Side-chain swaps in an antibody Fv against a molybdopterin synthase subunit

The target, a bacterial molybdopterin synthase sulfur carrier subunit: MPNKLKIQYFALLREQRGLDEETVETKAATAEQLYEELVQKHGFGLPTSSLKVAVNDDFADWNAPLNDGDNVVFIPPVAGG

The starting Fv, with heavy and light chains each numbered sequentially: VH: EVQLEQSGAELMKPGASVKISCKATGYLFIYANSEWIKQRPGHSLEWIGEIFPAFGETYYNEKVKGKVTFTADASSNTAYMQLSSLTSEDSAVYYCARGFLSVAYWGQGTTLTVSS VL: DIELTQSPATLSVTPGDSVSLSCRASQSVLKNLHWYQQKSHESPRLLIKYASKLLSGIPSRFSGSGSGTDFTLSINSVETEDFGVYFCQQRQQSLSTFGGGTKLDIK

Modelled complex:
């Protein structure tokens, strides 16, 4: 059964997606699977090795499970910071 | 532990501008956001918007478009909210709230009084 | 705008009572619903994030449940320090909104 998730984007990912946030339905079980699905759909250029991911505002491992209603945030690198 | 200190109470005349500061002491993650919330007596909490200093991104309530500007100074861990063209409707307590994505730390509030 | 309707507006209880506070959203906010406590002359304090995740340092007598449109904050065995106003907030949409609050009074 697919999960309904909120996804939040910043910086380059926001520019590449054209949205700052969206709700998606997905069968992806982990944050990594979700990101790979989004790369295929939208052509994101950043690898997971250059990103951090947060689920419900806590930093998570890329193999972290996703649950229905989760808020998933991909955090790209920051300049100067 | 992070503590937030907001600038002191302000008494302003209509038409003026004011800038409220919110300084964090302690370590605040570089990804921390700052939300700003208005509370008038007898009213609920009103979300004004937020800034993500690490990305330089701001999000404003449409109802305050053109009245409010958020800025931040990463070197001093201080976020700012400027209110312009003040009216009596702007009289309220203003809170800054900061944290890693969720806002767990709250300032003490800044009372703004706008009167003739 | 997503409207949040809290009920009851006021709830009078004796310490030791267990209570439930309701927050109802005008459209689904998934789990992106957060609970705050505000005591007289104080700033709000975040109690629960994402409907049910209790913040570190908040007593375990507080709990939250719900998803979509119907949410509940529960306090098991109210203590005198719990009196104040409770607000819910949604952050599902970029225009975040708060409920009108429920005042928890001592009887």
């Amino acid at each position: 059964m697919p999960n309904k998730l909120k996804i939040q984007y910043f910086a380059l990912l926001r520019e590449q997606r054209g949205l700052d946030e969206e709700t998606v339905e997905t069968k992806a079980a982990t944050a990594e699977q979700l990101y790979e699905e989004l790369v295929q759909k939208h052509g994101f250029g950043l690898p997971t090795s250059s990103l951090k991911v947060a689920v419900n505002d806590d930093f998570a491992d890329w193999n972290a499970p996703l649950n229905d209603g989760d808020n998933v945030v991909f955090i790209p690198p920051v300049a100067g910071g | 532990e992070v503590q937030l200190e907001q600038s002191g109470a302000e008494l302003m005349k209509p038409g003026a501008s004011v800038k409220i500061s919110c300084k964090a002491t302690g370590y605040l993650f570089i990804y921390a956001n700052s939300e700003w919330i208005k509370q008038r007596p007898g009213h609920s909490l009103e979300w004004i918007g937020e800034i993500f200093p690490a990305f330089g991104e701001t999000y404003y309530n449409e109802k305050v478009k053109g009245k409010v500007t958020f800025t931040a100074d990463a070197s001093s861990n201080t976020a700012y909210m400027q209110l312009s063209s003040l009216t009596s409707e702007d009289s309220a307590v203003y809170y800054c709230a900061r944290g890693f994505l969720s806002v767990a730390y709250w300032g003490q509030g800044t009372t703004l009084t706008v009167s003739s | 705008d997503i409207e949040l309707t809290q009920s009851p507006a006021t709830l009078s209880v004796t310490p030791g009572d267990s209570v439930s506070l309701s927050c109802r959203a005008s459209q689904s906010v998934l789990k992106n619903l957060h609970w705050y406590q505000q005591k007289s002359h104080e700033s709000p304090r975040l109690l629960i994030k994402y409907a049910s995740k209790l913040l570190s340092g908040i007593p375990s007598r507080f709990s939250g449940s719900g998803s979509g449109t119907d949410f509940t904050l529960s306090i098991n065995s109210v203590e005198t320090e719990d009196f104040g106003v409770y607000f819910c907030q949604q952050r599902q949409q970029s225009l975040s909104t708060f409920g009108g609050g429920t005042k928890l009074d001592i009887k």

The heavy chain covered a hydrophobic patch around target F10, V73, I75 and V78. The light chain faced a more polar stretch, including target K4, K6, E21, D57 and D70. All structures and binding outcomes here were computed, and none were measured. Each step modified the parent, the best design up to that point.

Light K31E + S94Y, applied to the starting Fv, yielded a far looser predicted binder. Light K31 had formed a salt bridge with target D70, and the backbone of light S94 had hydrogen-bonded to target E21. The variant had no reliable pose. Placing one acid beside another was a plausible cause, but the bulky tyrosine could also have contributed.

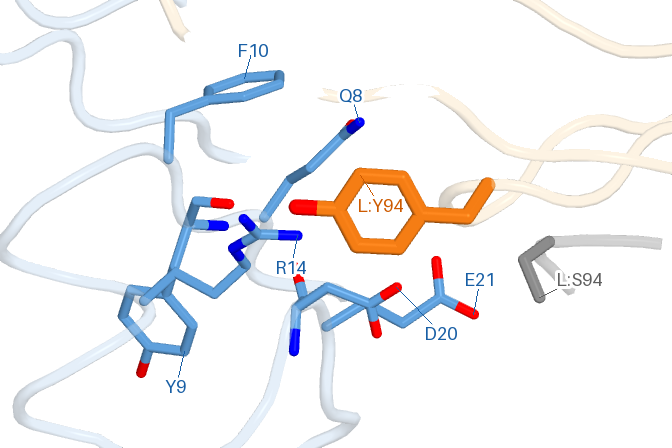
Light S94Y near target D20 and E21, overlaid on the parent's pose, with the old side chain gray, the new one orange and the target blue. Dashes in these pictures mark polar contacts in a single prediction; a bond that most other predictions lack is treated as absent in the text.

In the light L30Y variant, predicted recognition of the target was much poorer. The leucine had rested against target K4 and G69. No dependable pose emerged with tyrosine, perhaps because a rigid ring could not fit the same space.

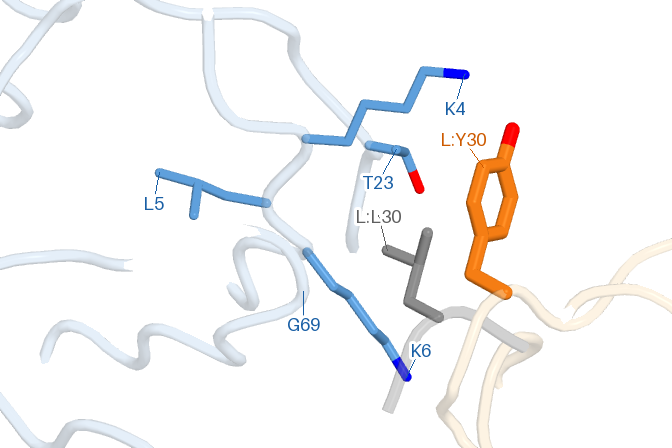
Light L30Y beside target K4, K6 and G69.

Given light L30P, the Fv was expected to bind far worse, and its placement was again uncertain. Proline is shorter than leucine and constrains the backbone, so it may have lost the same contacts or bent the loop.

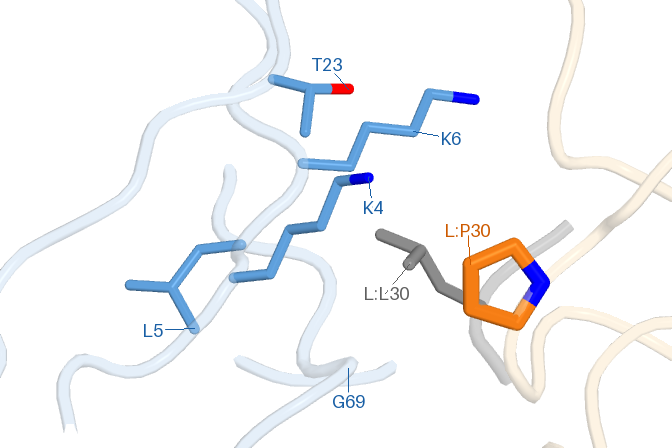
Light L30P beside target K4, K6 and G69.

When light Q92M was introduced, predicted binding improved. Methionine kept the backbone hydrogen bond to target K6 but gave up glutamine's packing there and its hydrogen bond to target T23. Meanwhile heavy F100 shifted from target I75 to F10 and V73, and heavy L101 from target V73 to F59. The local losses did not explain the gain, though this repacking might have. The variant became the parent.

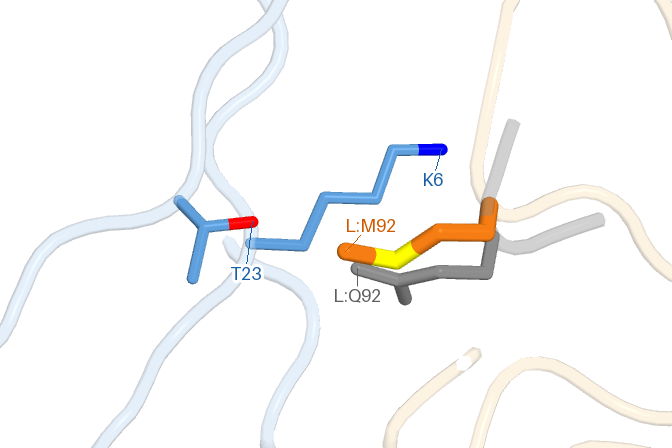
Light Q92M with target K6 and T23.

Once heavy F55Y + V103P was introduced, the Fv became a tighter predicted binder. Tyrosine preserved the ring's contacts with target F10, P76 and V78, touched target A11 and added a hydrogen bond to the backbone of target P76. A hydroxyl suits a hydrophobic patch with a free carbonyl at its edge. Heavy 103 had no consistent contact before or after, though proline may have stiffened the loop. Their effects were not separated, and both were kept.

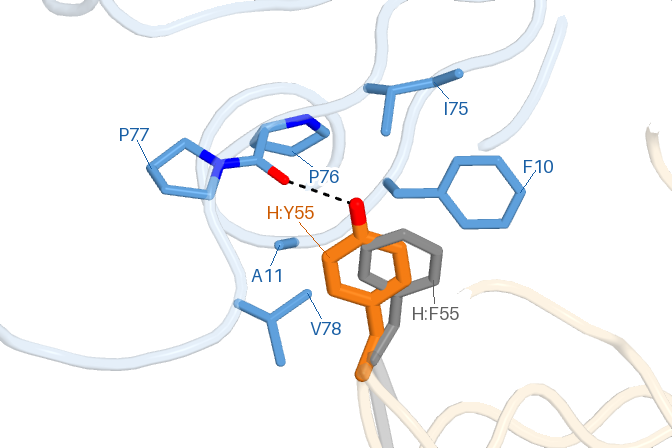
Heavy F55Y among target F10, A11, P76 and V78.

Heavy Y31V + light L30F yielded a much looser binder in the prediction. The smaller heavy V31 still touched target I75 but no longer reached V78. Light F30 stayed against target K4 while trading L5 for T23, and light M92 lost its backbone bond to target K6. Either swap could have been responsible.

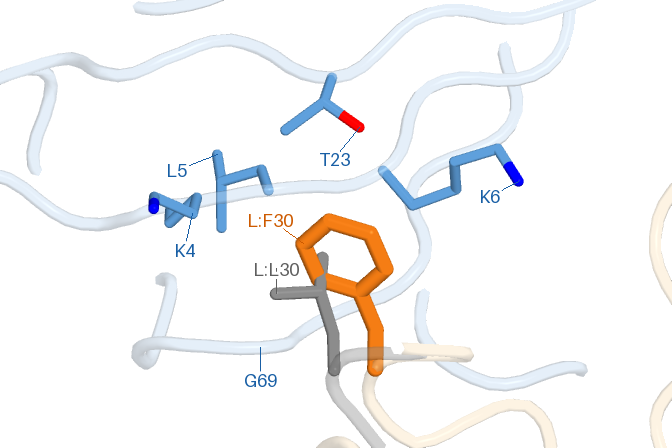
Light L30F near target K4, L5, K6 and T23.

In the heavy Y31W + light Y50S variant, modelled recognition was poorer. Tryptophan retained target I75 and V78 and extended to target K52 and F59. Serine kept only target N56, abandoning the tyrosine's contacts with target D57 and N71. Light R91 gained a salt bridge to target D57, but the missing light-chain ring probably outweighed such additions.

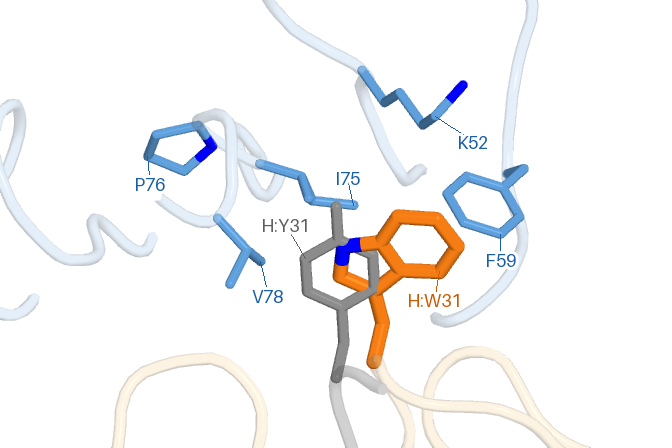
Heavy Y31W with target K52, F59, I75 and V78.

With heavy A104G + light L95Q, the Fv was predicted to bind better. Neither position touched the target consistently, before or after. However, light N32 now lay against target K6 and hydrogen-bonded to it, and light Y50 bonded to target N71, while light M92 lost its backbone bond to target K6. The benefit was presumably indirect, through how the loops settled. Both swaps were carried forward.

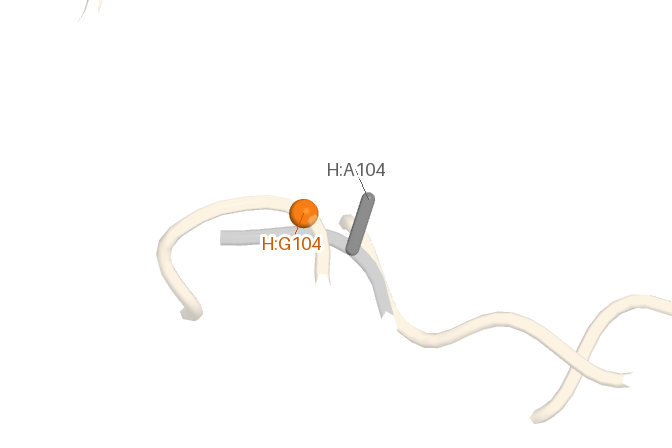
Heavy A104G, with no target residue near enough to be drawn.

When heavy G99Y + L101E was introduced, predicted binding declined sharply. Heavy G99 had only grazed target D57, while heavy L101 had bonded to that residue backbone to backbone and rested on target D58 and F59. No trustworthy pose remained. Glutamate may have been repelled by the aspartates, and a ring replacing glycine may have crowded the loop.

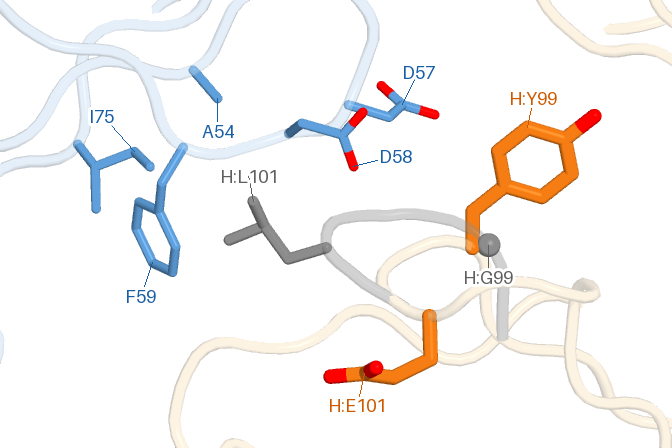
Heavy G99Y + L101E overlaid on the parent's pose, near target D57, D58 and F59.

Once heavy F29D was introduced, the Fv was predicted to be neither tighter nor weaker. Aspartate lost the ring's contact with target F59, which heavy Y31 picked up, and heavy F100 and L101 rearranged around target D57. That compensation may have made the ring dispensable. The parent was retained.

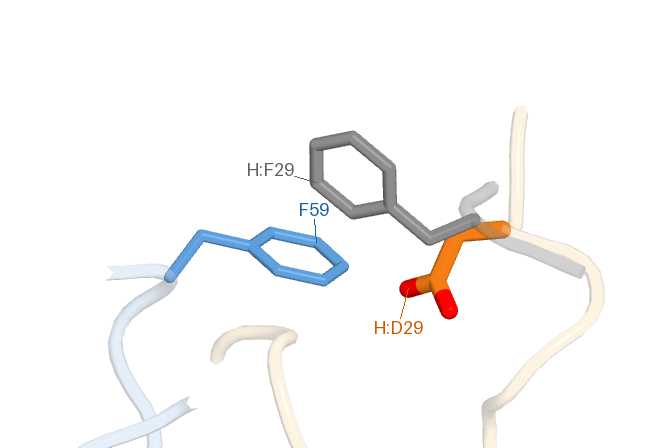
Heavy F29D and target F59.

Light L30F, applied alone, yielded a far looser predicted binder. Phenylalanine kept target K4 and G69 and reached T23, but left L5 and K6. The hydrogen bonds from light N32 to target K6 and from light Y50 to target N71 also disappeared. Together with the tyrosine and proline results, this suggested that leucine's shape mattered beyond its hydrophobicity. This swap could also have accounted for the earlier loss alongside heavy Y31V.

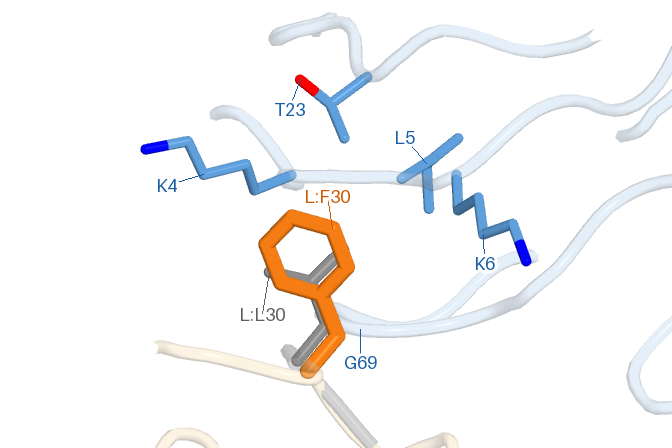
Light L30F with target K4, L5, K6, T23 and G69.

In the heavy L101Y + light Q93Y variant, computed recognition was much poorer. Heavy Y101 kept a backbone bond to target D57 but left D58 and F59 to contact and hydrogen-bond with target Q8. Light Y93 lost the backbone bond to target E21 and made only glancing contact. Light L30 and N32 also loosened their hold on target K6, suggesting that the added bulk had displaced the Fv.

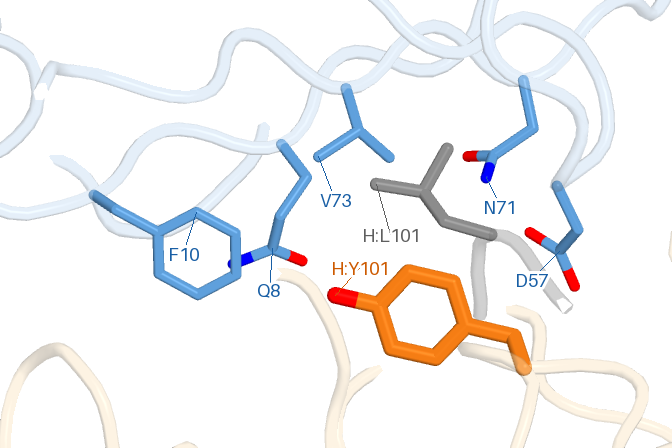
Heavy L101Y near target Q8 and D57, with the parent overlaid on the new pose.

Given heavy F100Y + light N32Y, the Fv was expected to bind far worse. Heavy F100 had nestled among target A54, D57, V73 and I75, and light N32 had bonded to target K6. The variant could not be placed with confidence. A hydroxyl in that largely nonpolar seat, or a ring crowding the lysine, could have been the cause.

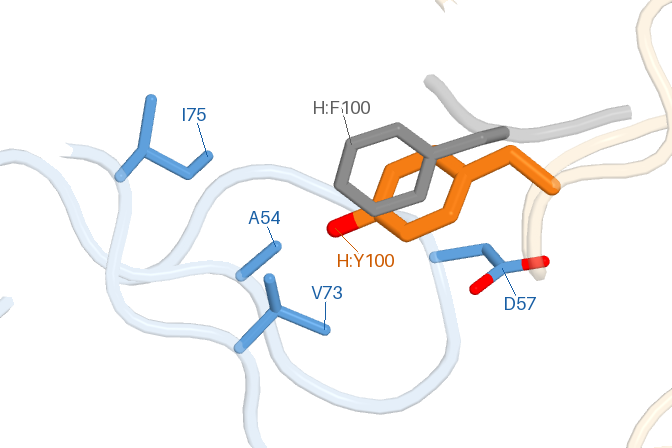
Heavy F100Y overlaid on the parent's pose, among target A54, D57, V73 and I75.

When heavy F52V + light K31H was introduced, predicted binding declined. Valine still touched target F10, though it had less surface to offer. The mostly neutral histidine stayed against target G69 but replaced the salt bridge to target D70 with a hydrogen bond to the backbone of target D68. Light K53 also lost its salt bridge to target D58. Weaker charge pairing and the missing ring were both plausible causes.

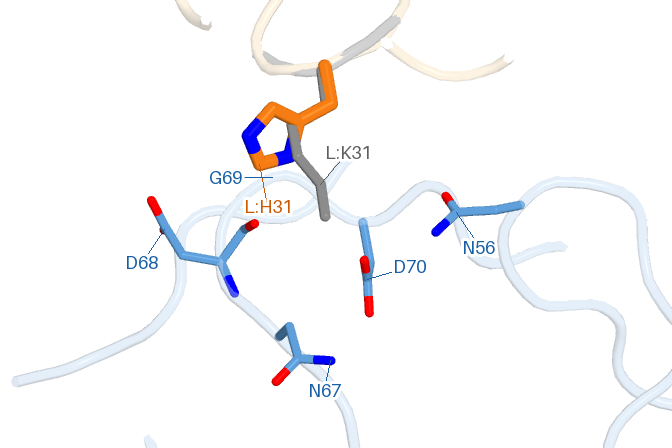
Light K31H with target D68, G69 and D70.

Once heavy F52V + light S94T was introduced, the Fv became a much weaker predicted binder. Valine again touched target F10. Threonine kept the backbone bond to target E21, but the hydroxyl's partner switched from target D20 to E21, and light L30 and N32 lost contact with target K6. The added methyl may have shifted the light chain, although heavy F52V was never tested alone.

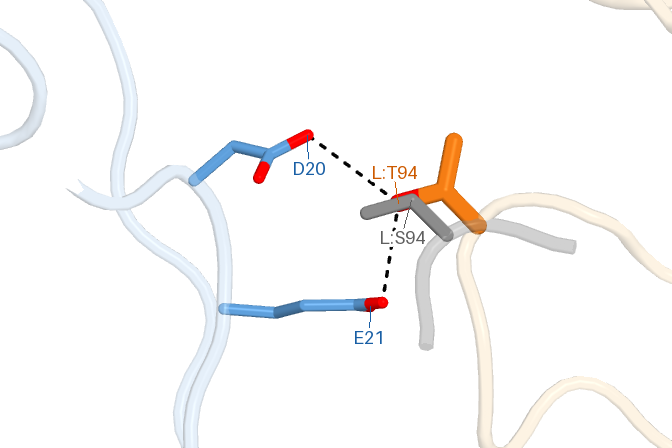
Light S94T with target D20 and E21.

Heavy Y31L + F52W yielded a predicted binder about equivalent to the parent. Leucine kept target I75 and lost V78, while tryptophan maintained the aromatic contact with target F10. Either both swaps were tolerated or their effects cancelled. Neither was kept.

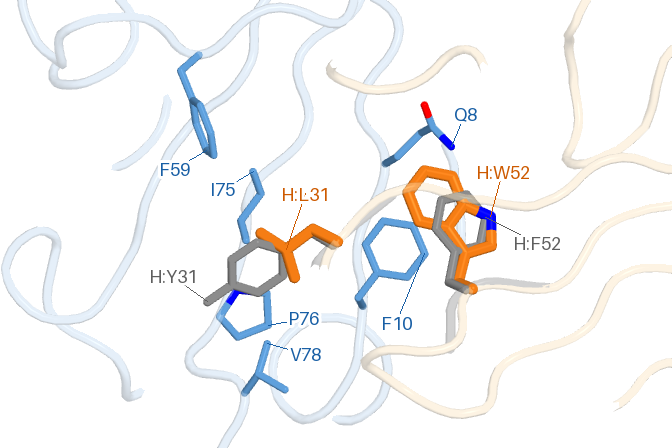
Heavy Y31L + F52W near target F10, I75 and V78.

The best design combined heavy F55Y + V103P + A104G with light Q92M + L95Q. It had a confidently modelled interface and was predicted to bind far better than the starting Fv.

Its sequence: VH: EVQLEQSGAELMKPGASVKISCKATGYLFIYANSEWIKQRPGHSLEWIGEIFPAYGETYYNEKVKGKVTFTADASSNTAYMQLSSLTSEDSAVYYCARGFLSPGYWGQGTTLTVSS VL: DIELTQSPATLSVTPGDSVSLSCRASQSVLKNLHWYQQKSHESPRLLIKYASKLLSGIPSRFSGSGSGTDFTLSINSVETEDFGVYFCQQRMQSQSTFGGGTKLDIK

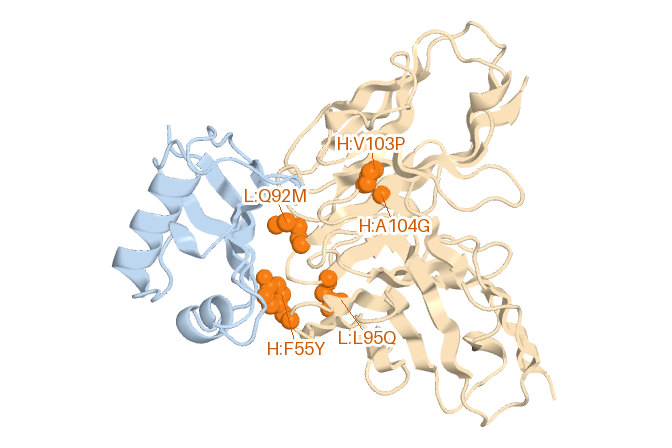
The final complex, with the target pale blue, the Fv pale orange and the changed side chains as orange spheres.

On the hydrophobic side, the predictions favored an aromatic residue at heavy 52 against target F10, tyrosine at heavy 55 by target P76, phenylalanine at heavy 100 over target V73 and I75, and leucine at heavy 101 against target F59. Heavy E57 paired with target R14 but was never varied. Heavy 29 and 31 appeared more forgiving.

On the polar side, they favored leucine at light 30 and asparagine at light 32 around target K6, with methionine at light 92. They also favored lysine at light 31 for target D70, tyrosine at light 50 for target D57 and N71, and serine at light 94 for target D20 and E21. Rings or proline at light 30 were the clearest things to avoid. Paired swaps also argued, less firmly, against acids facing the target's aspartates and extra bulk at heavy 99 to 101 or light 32, 93 and 94.